# Substitutions in a minibinder against Yarrowia BLI1

The target is biogenesis of lysosome-related organelles complex 1 subunit BLI1 from Yarrowia, or possibly one domain of it.

Target sequence: MEKTVKAAENLIDAQTDYTVAWLDSLEDVNRQQTKKYKQLAEATKGLENDREYLEGLNNENARYVDQLKQVRGHLDTLEKLVGEVDEWSKELEVKVRRMNQERS

Starting binder, 78 residues: SLPALRQAQQNLADAITDLQGEIDAKKAKAKSKKDEKEIKDMEDLLALAKRILSASLVITSIQVKTMAIPNGEDPDNV

Folding the sequences together gives this model.
């Protein structure tokens, strides 16, 4: 039992550390995409009347919006799962503490 | 890091297997209501550990898939 509790605690810690680093990486990627979009917008100022080029930009923007929706969906799911793991970690600590008290 | 996370997942999986063996051994020797209570507590812990591992694996899968969505190789600054 102590081995299982320790392994579970270590996993929760490792997941937390990875998630924090993952969020930093996601922010960097998001910033790079924003920079790319701003560069494309700057390049089009002189091409406002080019219909084919504007259609290409509109398609690129639609794809970018779809990517953001997918990432947001993943973040919402992750938030729920992390919350559940945090609750289960607390239940685990209480359960082991009660078992140790009863055995003494 | 992702390798460290995967190692922690494996360590918990191994600990779950060991705990199942402890439960089975305890059931073979159980003779009292106190023994039955202890086995129940061990089974509750096993179930909780399995849920934690499962959630971690799903979270990791989503995290890896999410980084693939932009899927752009960063053009080197070189």
């Amino acid at each position: 039992m102590e081995k299982t509790v320790k392994a579970a605690e270590n996993l929760i810690d490792a997941q937390t550390d990875y998630t924090v680093a993952w969020l930093d990486s996601l922010e960097d990627v998001n910033r790079q995409q924003t920079k790319k979009y701003k560069q494309l917008a700057e390049a089009t100022k002189g091409l406002e009347n080019d219909r084919e080029y504007l259609e290409g930009l509109n398609n690129e923007n639609a794809r970018y919006v779809d990517q953001l929706k997918q990432v947001r969906g993943h973040l919402d799911t992750l938030e729920k799962l992390v919350g559940e793991v945090d609750e289960w970690s607390k239940e685990l600590e209480v359960k082991v503490r009660r078992m140790n008290q009863e055995r003494s | 890091s992702l390798p460290a996370l995967r190692q922690a997942q494996q360590n918990l999986a191994d600990a779950i297997t060991d705990l199942q063996g402890e439960i089975d051994a305890k059931k073979a020797k159980a003779k009292s209501k106190k023994d039955e209570k202890e086995i129940k507590d061990m089974e509750d812990l096993l179930a909780l550990a399995k849920r934690i591992l499962s959630a971690s694996l799903v979270i990791t899968s989503i995290q890896v898939k999410t980084m693939a969505i932009p899927n752009g190789e960063d053009p080197d600054n070189v």

The site is long and largely helical. Binder helix 1 follows the target from Met1 to Tyr18. Helix 2 meets both the target's N-terminal stretch, out to Val29, and a second stretch from Gln67 to Arg103.

All structures and binding outcomes here are computed predictions, not measurements. Each mutant is made from the incumbent, the best binder so far, and only improvements carry forward.

## Serine in place of Asn11

The predicted effect on binding is neutral. Both side chains only graze target Ala7 from helix 1, so there seems little to gain or lose.

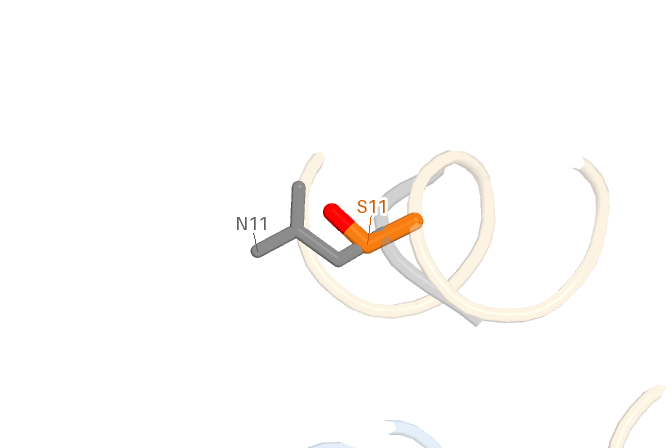
Serine in place of Asn11, with no target residue near enough to draw; close-ups show old side chains gray, new ones orange and target residues blue. Dashes in these pictures mark polar contacts in a single prediction; some don't hold up in repeat predictions, and the text doesn't count them.

## Proline in place of Ala55

Relative to the incumbent, this mutant is a poorer predicted binder. Alanine rests against target Trp88, whereas proline meets target His74 and Leu78 in a shifted pose, and binder Lys37 loses its salt bridge. Proline lacks a backbone amide hydrogen and probably distorts the middle of helix 2.

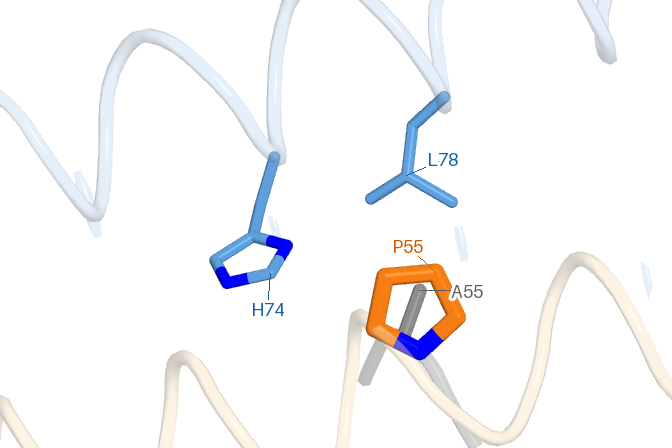
Proline in place of Ala55 beside target His74 and Leu78, with the old binder laid onto the new pose.

## Phenylalanine in place of Glu22

With this substitution, the binder is expected to bind about as tightly. Glutamate hydrogen-bonds to the backbone of target Met1, while phenylalanine finds no lasting partner, so that bond appears dispensable.

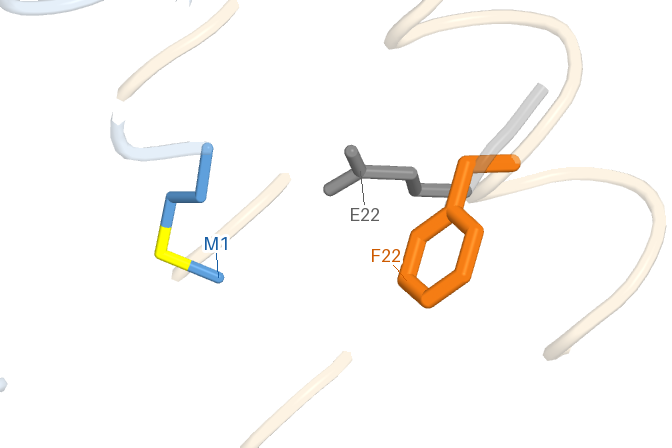
Phenylalanine in place of Glu22, with target Met1.

## Glutamate in place of Leu5, leucine in place of Gln63

This pair is predicted to be strongly affinity-reducing, and the binder can no longer be placed reliably. In the incumbent, Leu5 lies against target Ala14, Gln15 and Tyr18, while binder Gln63 hydrogen-bonds to target Gln15 and Thr19. Putting charge into a packed site or removing the bonding amide could each be responsible.

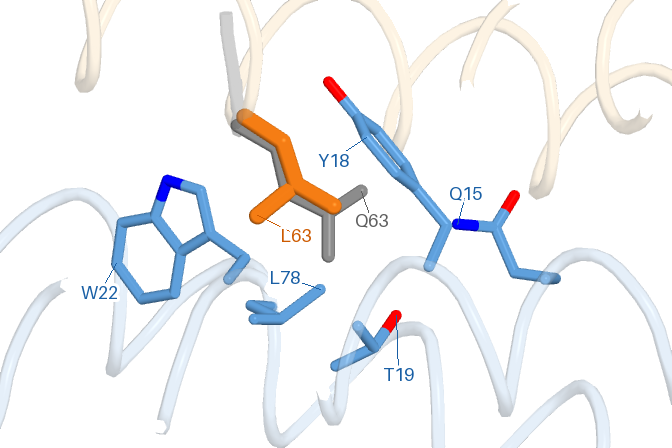
Leucine in place of Gln63, with target Gln15, Tyr18, Thr19, Trp22 and Leu78.

## Glutamine in place of Leu19

We'd expect stronger binding from this mutant, which becomes the incumbent. Leucine touches target Met1 and Thr4; glutamine keeps the Thr4 contact and adds a hydrogen bond to it. A polar partner seems to suit the threonine, although binder Glu22 and Met42 both let go of target Met1.

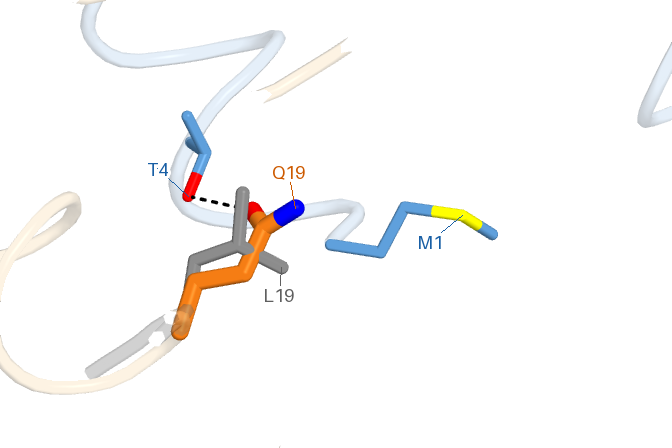
Glutamine in place of Leu19, with target Met1 and Thr4.

## Lysine in place of Arg51, leucine in place of Ile59

The pair's modelled effect is detrimental. Lysine does not hold arginine's contact with target Trp88. Leucine keeps target Gln15 but loses the target's Leu78, Leu81 and Val82. Thinner hydrophobic packing along helix 2 is a plausible cause, though neither substitution is isolated.

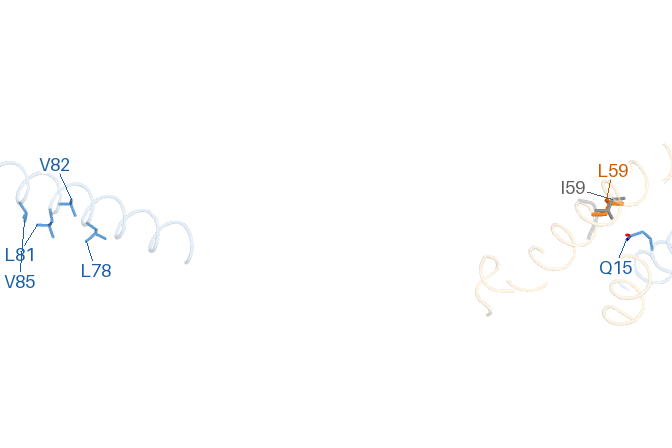
Leucine in place of Ile59, with target Gln15, Leu78, Leu81, Val82 and Val85.

## Methionine in place of Arg51

This substitution gives a predicted equivalent of the incumbent. Methionine lies against target Trp88 as arginine does, suggesting that this contact needs no positive charge.

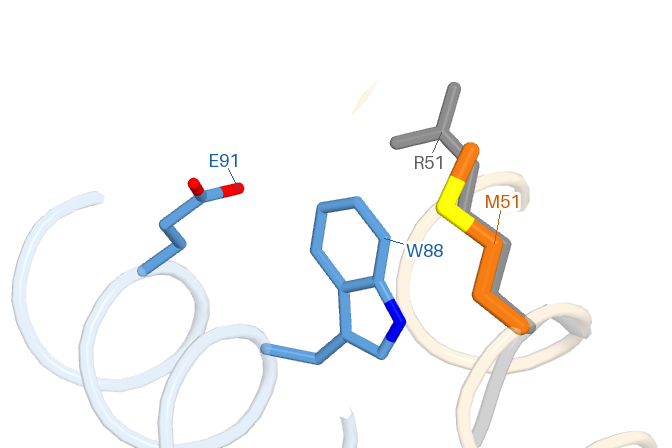
Methionine in place of Arg51, with target Trp88 and Glu91.

## Histidine in place of Leu5, methionine in place of Ile69

With both, the binder is expected to bind less tightly. Histidine retains leucine's partners and adds a hydrogen bond to target Gln15. Methionine gains a backbone hydrogen bond to target Gln67 but leaves target Val71. The new bonds may not repay poorer hydrophobic contact at one or both sites.

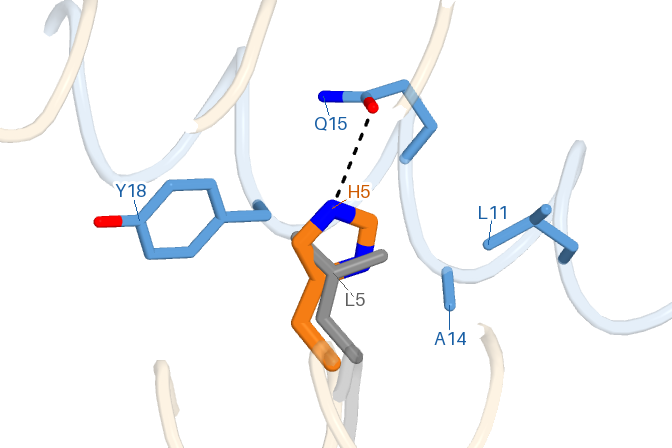
Histidine in place of Leu5, with target Leu11, Ala14, Gln15 and Tyr18.

## Lysine in place of Arg51, methionine in place of Ile59

This mutant is computed to be affinity-enhancing, and both substitutions join Gln19 in the incumbent. Lysine now holds target Trp88, methionine reaches target Gln15, Leu78 and Leu81, and the backbone of binder Pro70 gains a hydrogen bond to target Gln33.

The earlier lysine mutant differs only at position 59, so methionine outperforms leucine there, perhaps because its unbranched chain can reach the hydrophobic patch. How the two substitutions share the gain over the previous incumbent is unresolved.

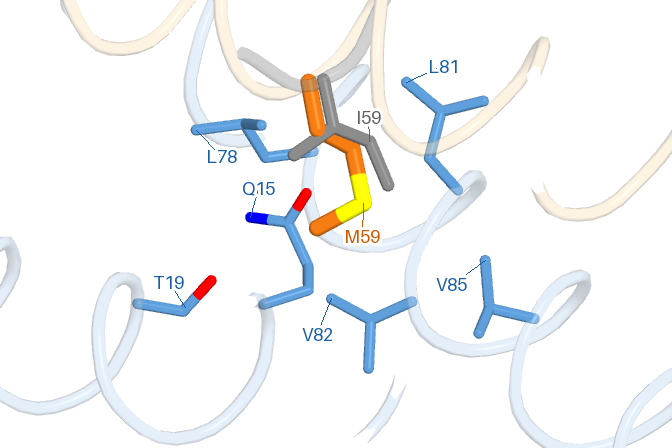
Methionine in place of Ile59, with target Gln15, Thr19, Leu78, Leu81, Val82 and Val85.

## Asparagine in place of Asp44

The predicted effect is unfavorable. Aspartate on helix 2 forms a salt bridge with target Lys95, whereas the similarly sized, neutral asparagine makes no stable contact. The charge is probably what matters.

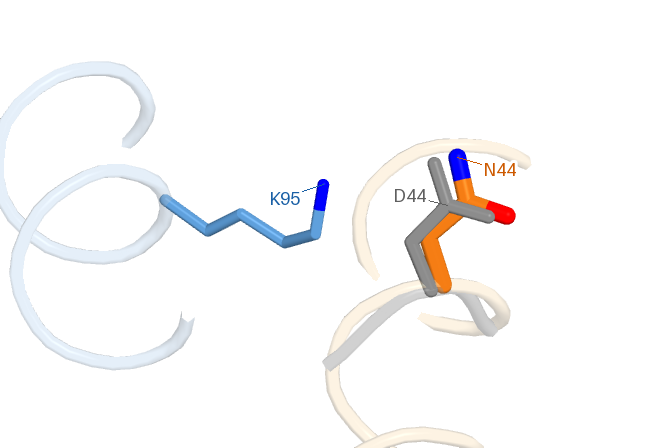
Asparagine in place of Asp44, with target Lys95.

## Histidine in place of Leu12, aspartate in place of Lys51

Relative to the incumbent, this is a far poorer predicted binder. Histidine still meets target Ala7, Ala8 and Leu11, adding a hydrogen bond to the Ala8 backbone, and aspartate still meets target Trp88. Binder Ala15 and Leu45, however, lose packing near the target's N-terminus. Either new side chain may be too polar for its nonpolar neighbors.

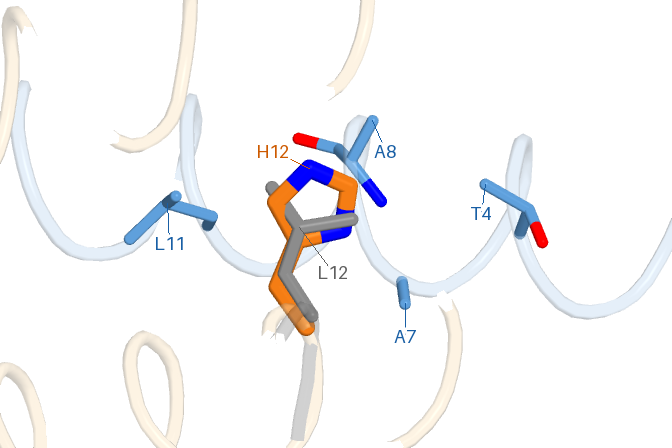
Histidine in place of Leu12, with target Thr4, Ala7, Ala8 and Leu11.

## Aspartate in place of Glu38

This mutant is expected to bind about as tightly. Although Glu38 pairs with target Arg103 in the starting design, it has no persistent partner in the incumbent, and the shorter aspartate finds none either.

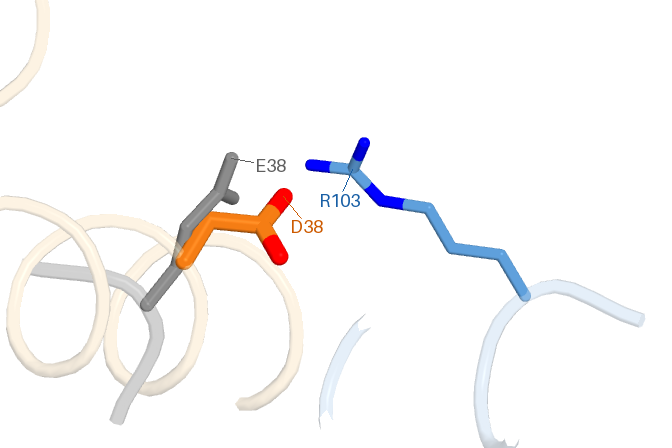
Aspartate in place of Glu38, with target Arg103.

## Asparagine in place of Thr60

The prediction classes this substitution as affinity-neutral. Threonine only brushes target Gln15 and asparagine only brushes target Tyr18, consistent with a peripheral position.

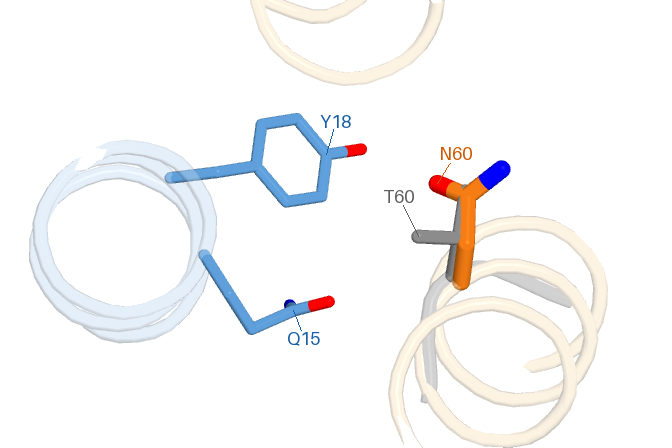
Asparagine in place of Thr60, with target Gln15 and Tyr18.

## Serine in place of Ala15, arginine in place of Glu38

We'd expect binding on par with the incumbent's. Serine's hydroxyl hydrogen-bonds to target Thr4, while binder Gln19 switches from that residue to the backbone of target Met1. Arginine brings like charge near target Arg103. Gains and losses may simply cancel.

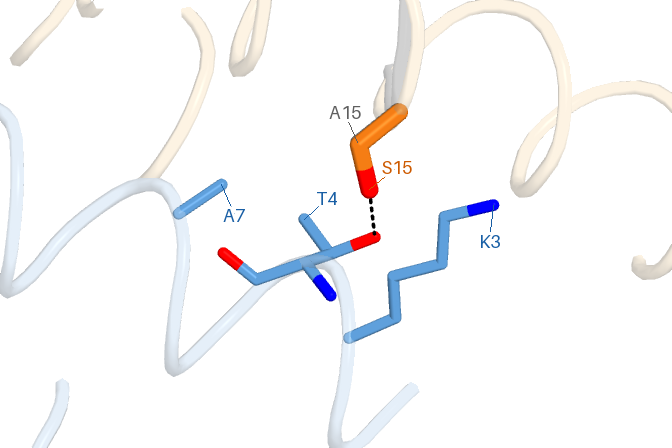
Serine in place of Ala15, with target Lys3, Thr4 and Ala7.

## Phenylalanine in place of Leu5

The computed effect on binding is detrimental. The ring keeps leucine's partners and adds target Leu11, but binder Gln63 loses its hydrogen bond to target Gln15. Extra bulk may disturb a site that leucine already fits.

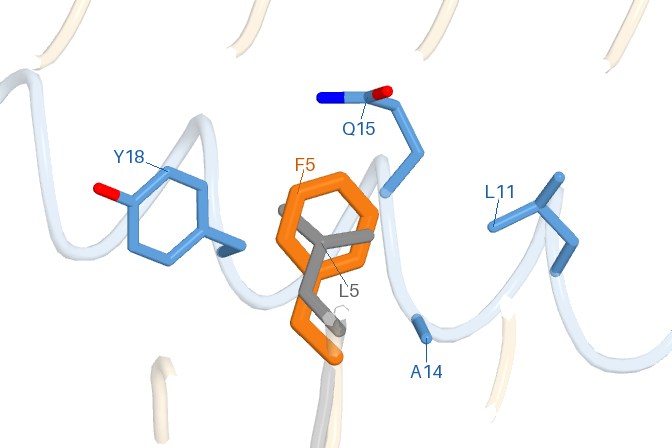
Phenylalanine in place of Leu5, with target Leu11, Ala14, Gln15 and Tyr18.

## Tyrosine in place of Leu2, histidine in place of Ile69

Together these make a poorer modelled binder than the incumbent. Tyrosine preserves the contact with target Tyr18. Histidine only skims target Gln70, whereas isoleucine sits against target Gln67, Gln70 and Val71. Binder Thr66 and Pro70 also lose contacts, which points toward position 69 without isolating it.

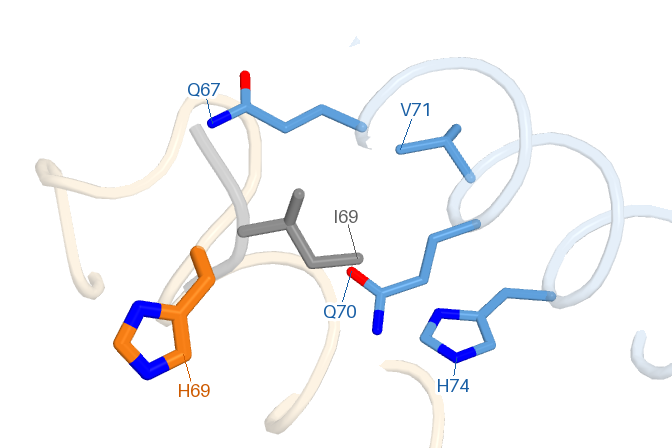
Histidine in place of Ile69, with target Gln67, Gln70, Val71 and His74.

## Phenylalanine in place of Ala8, leucine in place of Ile62

With this pair, binding is expected to be about as tight. Phenylalanine extends alanine's contact with target Leu11 to target Asn10 and Ala14. Leucine keeps target His74 and Thr77 but drops target Leu78. The substitutions may be individually harmless or may offset each other.

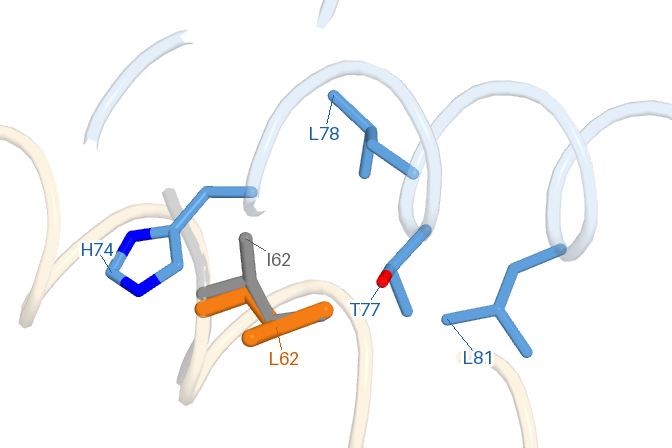
Leucine in place of Ile62, with target His74, Thr77, Leu78 and Leu81.

## Phenylalanine in place of Leu45

This substitution is predicted to be strongly affinity-reducing. Leucine bridges both target stretches, touching their Met1, Thr4, Val5 and Leu92. Phenylalanine keeps these and adds target Val96, but binder Ala15 loses its backbone hydrogen bond to target Thr4, and binder Gln19 its packing there. The ring probably crowds the junction and loosens helix 1's hold.

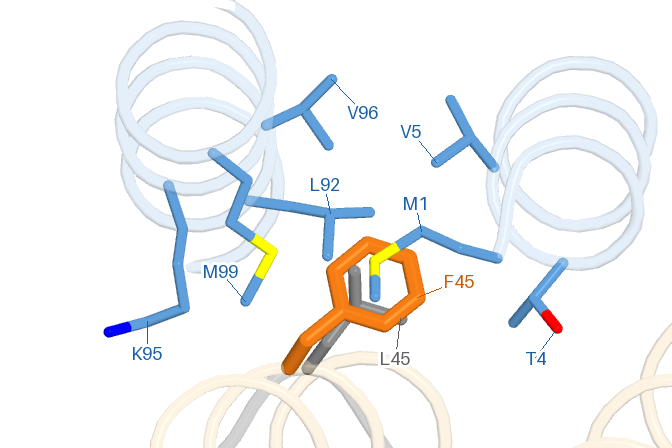
Phenylalanine in place of Leu45, with target residues including Met1, Thr4, Val5, Leu92 and Val96.

## Valine in place of Pro70

We'd expect stronger binding than the incumbent's, so valine carries forward. It retains proline's contact with target Val29 and backbone hydrogen bond to target Gln33, and also reaches target Leu26. Binder Met67 gives up that leucine and binder Ile69 leaves target Val71, so contacts alone do not clearly explain the gain. Restoring a backbone amide hydrogen may steady helix 2.

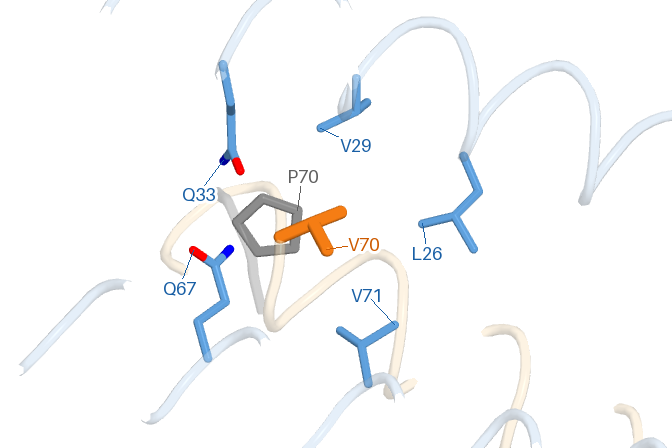
Valine in place of Pro70, with target Leu26, Val29, Gln33, Gln67 and Val71.

## The resulting design and what the target favors

The best design carries Gln19, Lys51, Met59 and Val70. It is predicted to bind far better than the start, with a confidently modelled interface.

Final sequence: SLPALRQAQQNLADAITDQQGEIDAKKAKAKSKKDEKEIKDMEDLLALAKKILSASLVMTSIQVKTMAIVNGEDPDNV

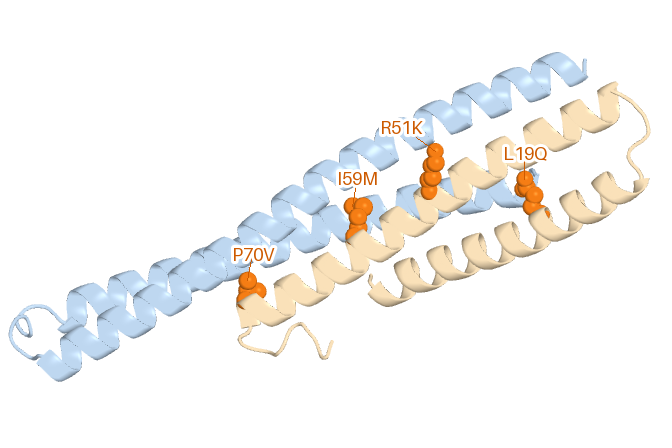
The whole final complex, target pale blue and binder pale orange, with side chains that differ from the start as orange spheres.

The predictions favor an aliphatic interface in which fit matters more than size. Binder Leu5 and Leu12 cover the target between Ala7 and Tyr18, and binder Leu45 bridges the two target stretches. At binder position 59, methionine suits target Leu78 and Leu81 better than leucine does. At position 51, arginine, methionine and lysine can all lay a long chain against target Trp88. Further along helix 2, the preferred residues are Ile69 and Val70.

The favored polar residues have specific partners: binder Gln19 with target Thr4, negatively charged binder Asp44 with target Lys95, and probably binder Gln63 with target Gln15 and Thr19. Binder positions 11, 22, 38 and 60 tolerate the substitutions tried.

The predictions argue against phenylalanine at binder positions 5 and 45, proline at 55, and neutralizing 44. Paired substitutions also caution, less conclusively, against polar residues at 5 and 12, aspartate at 51, leucine at 63, and replacing Ile69.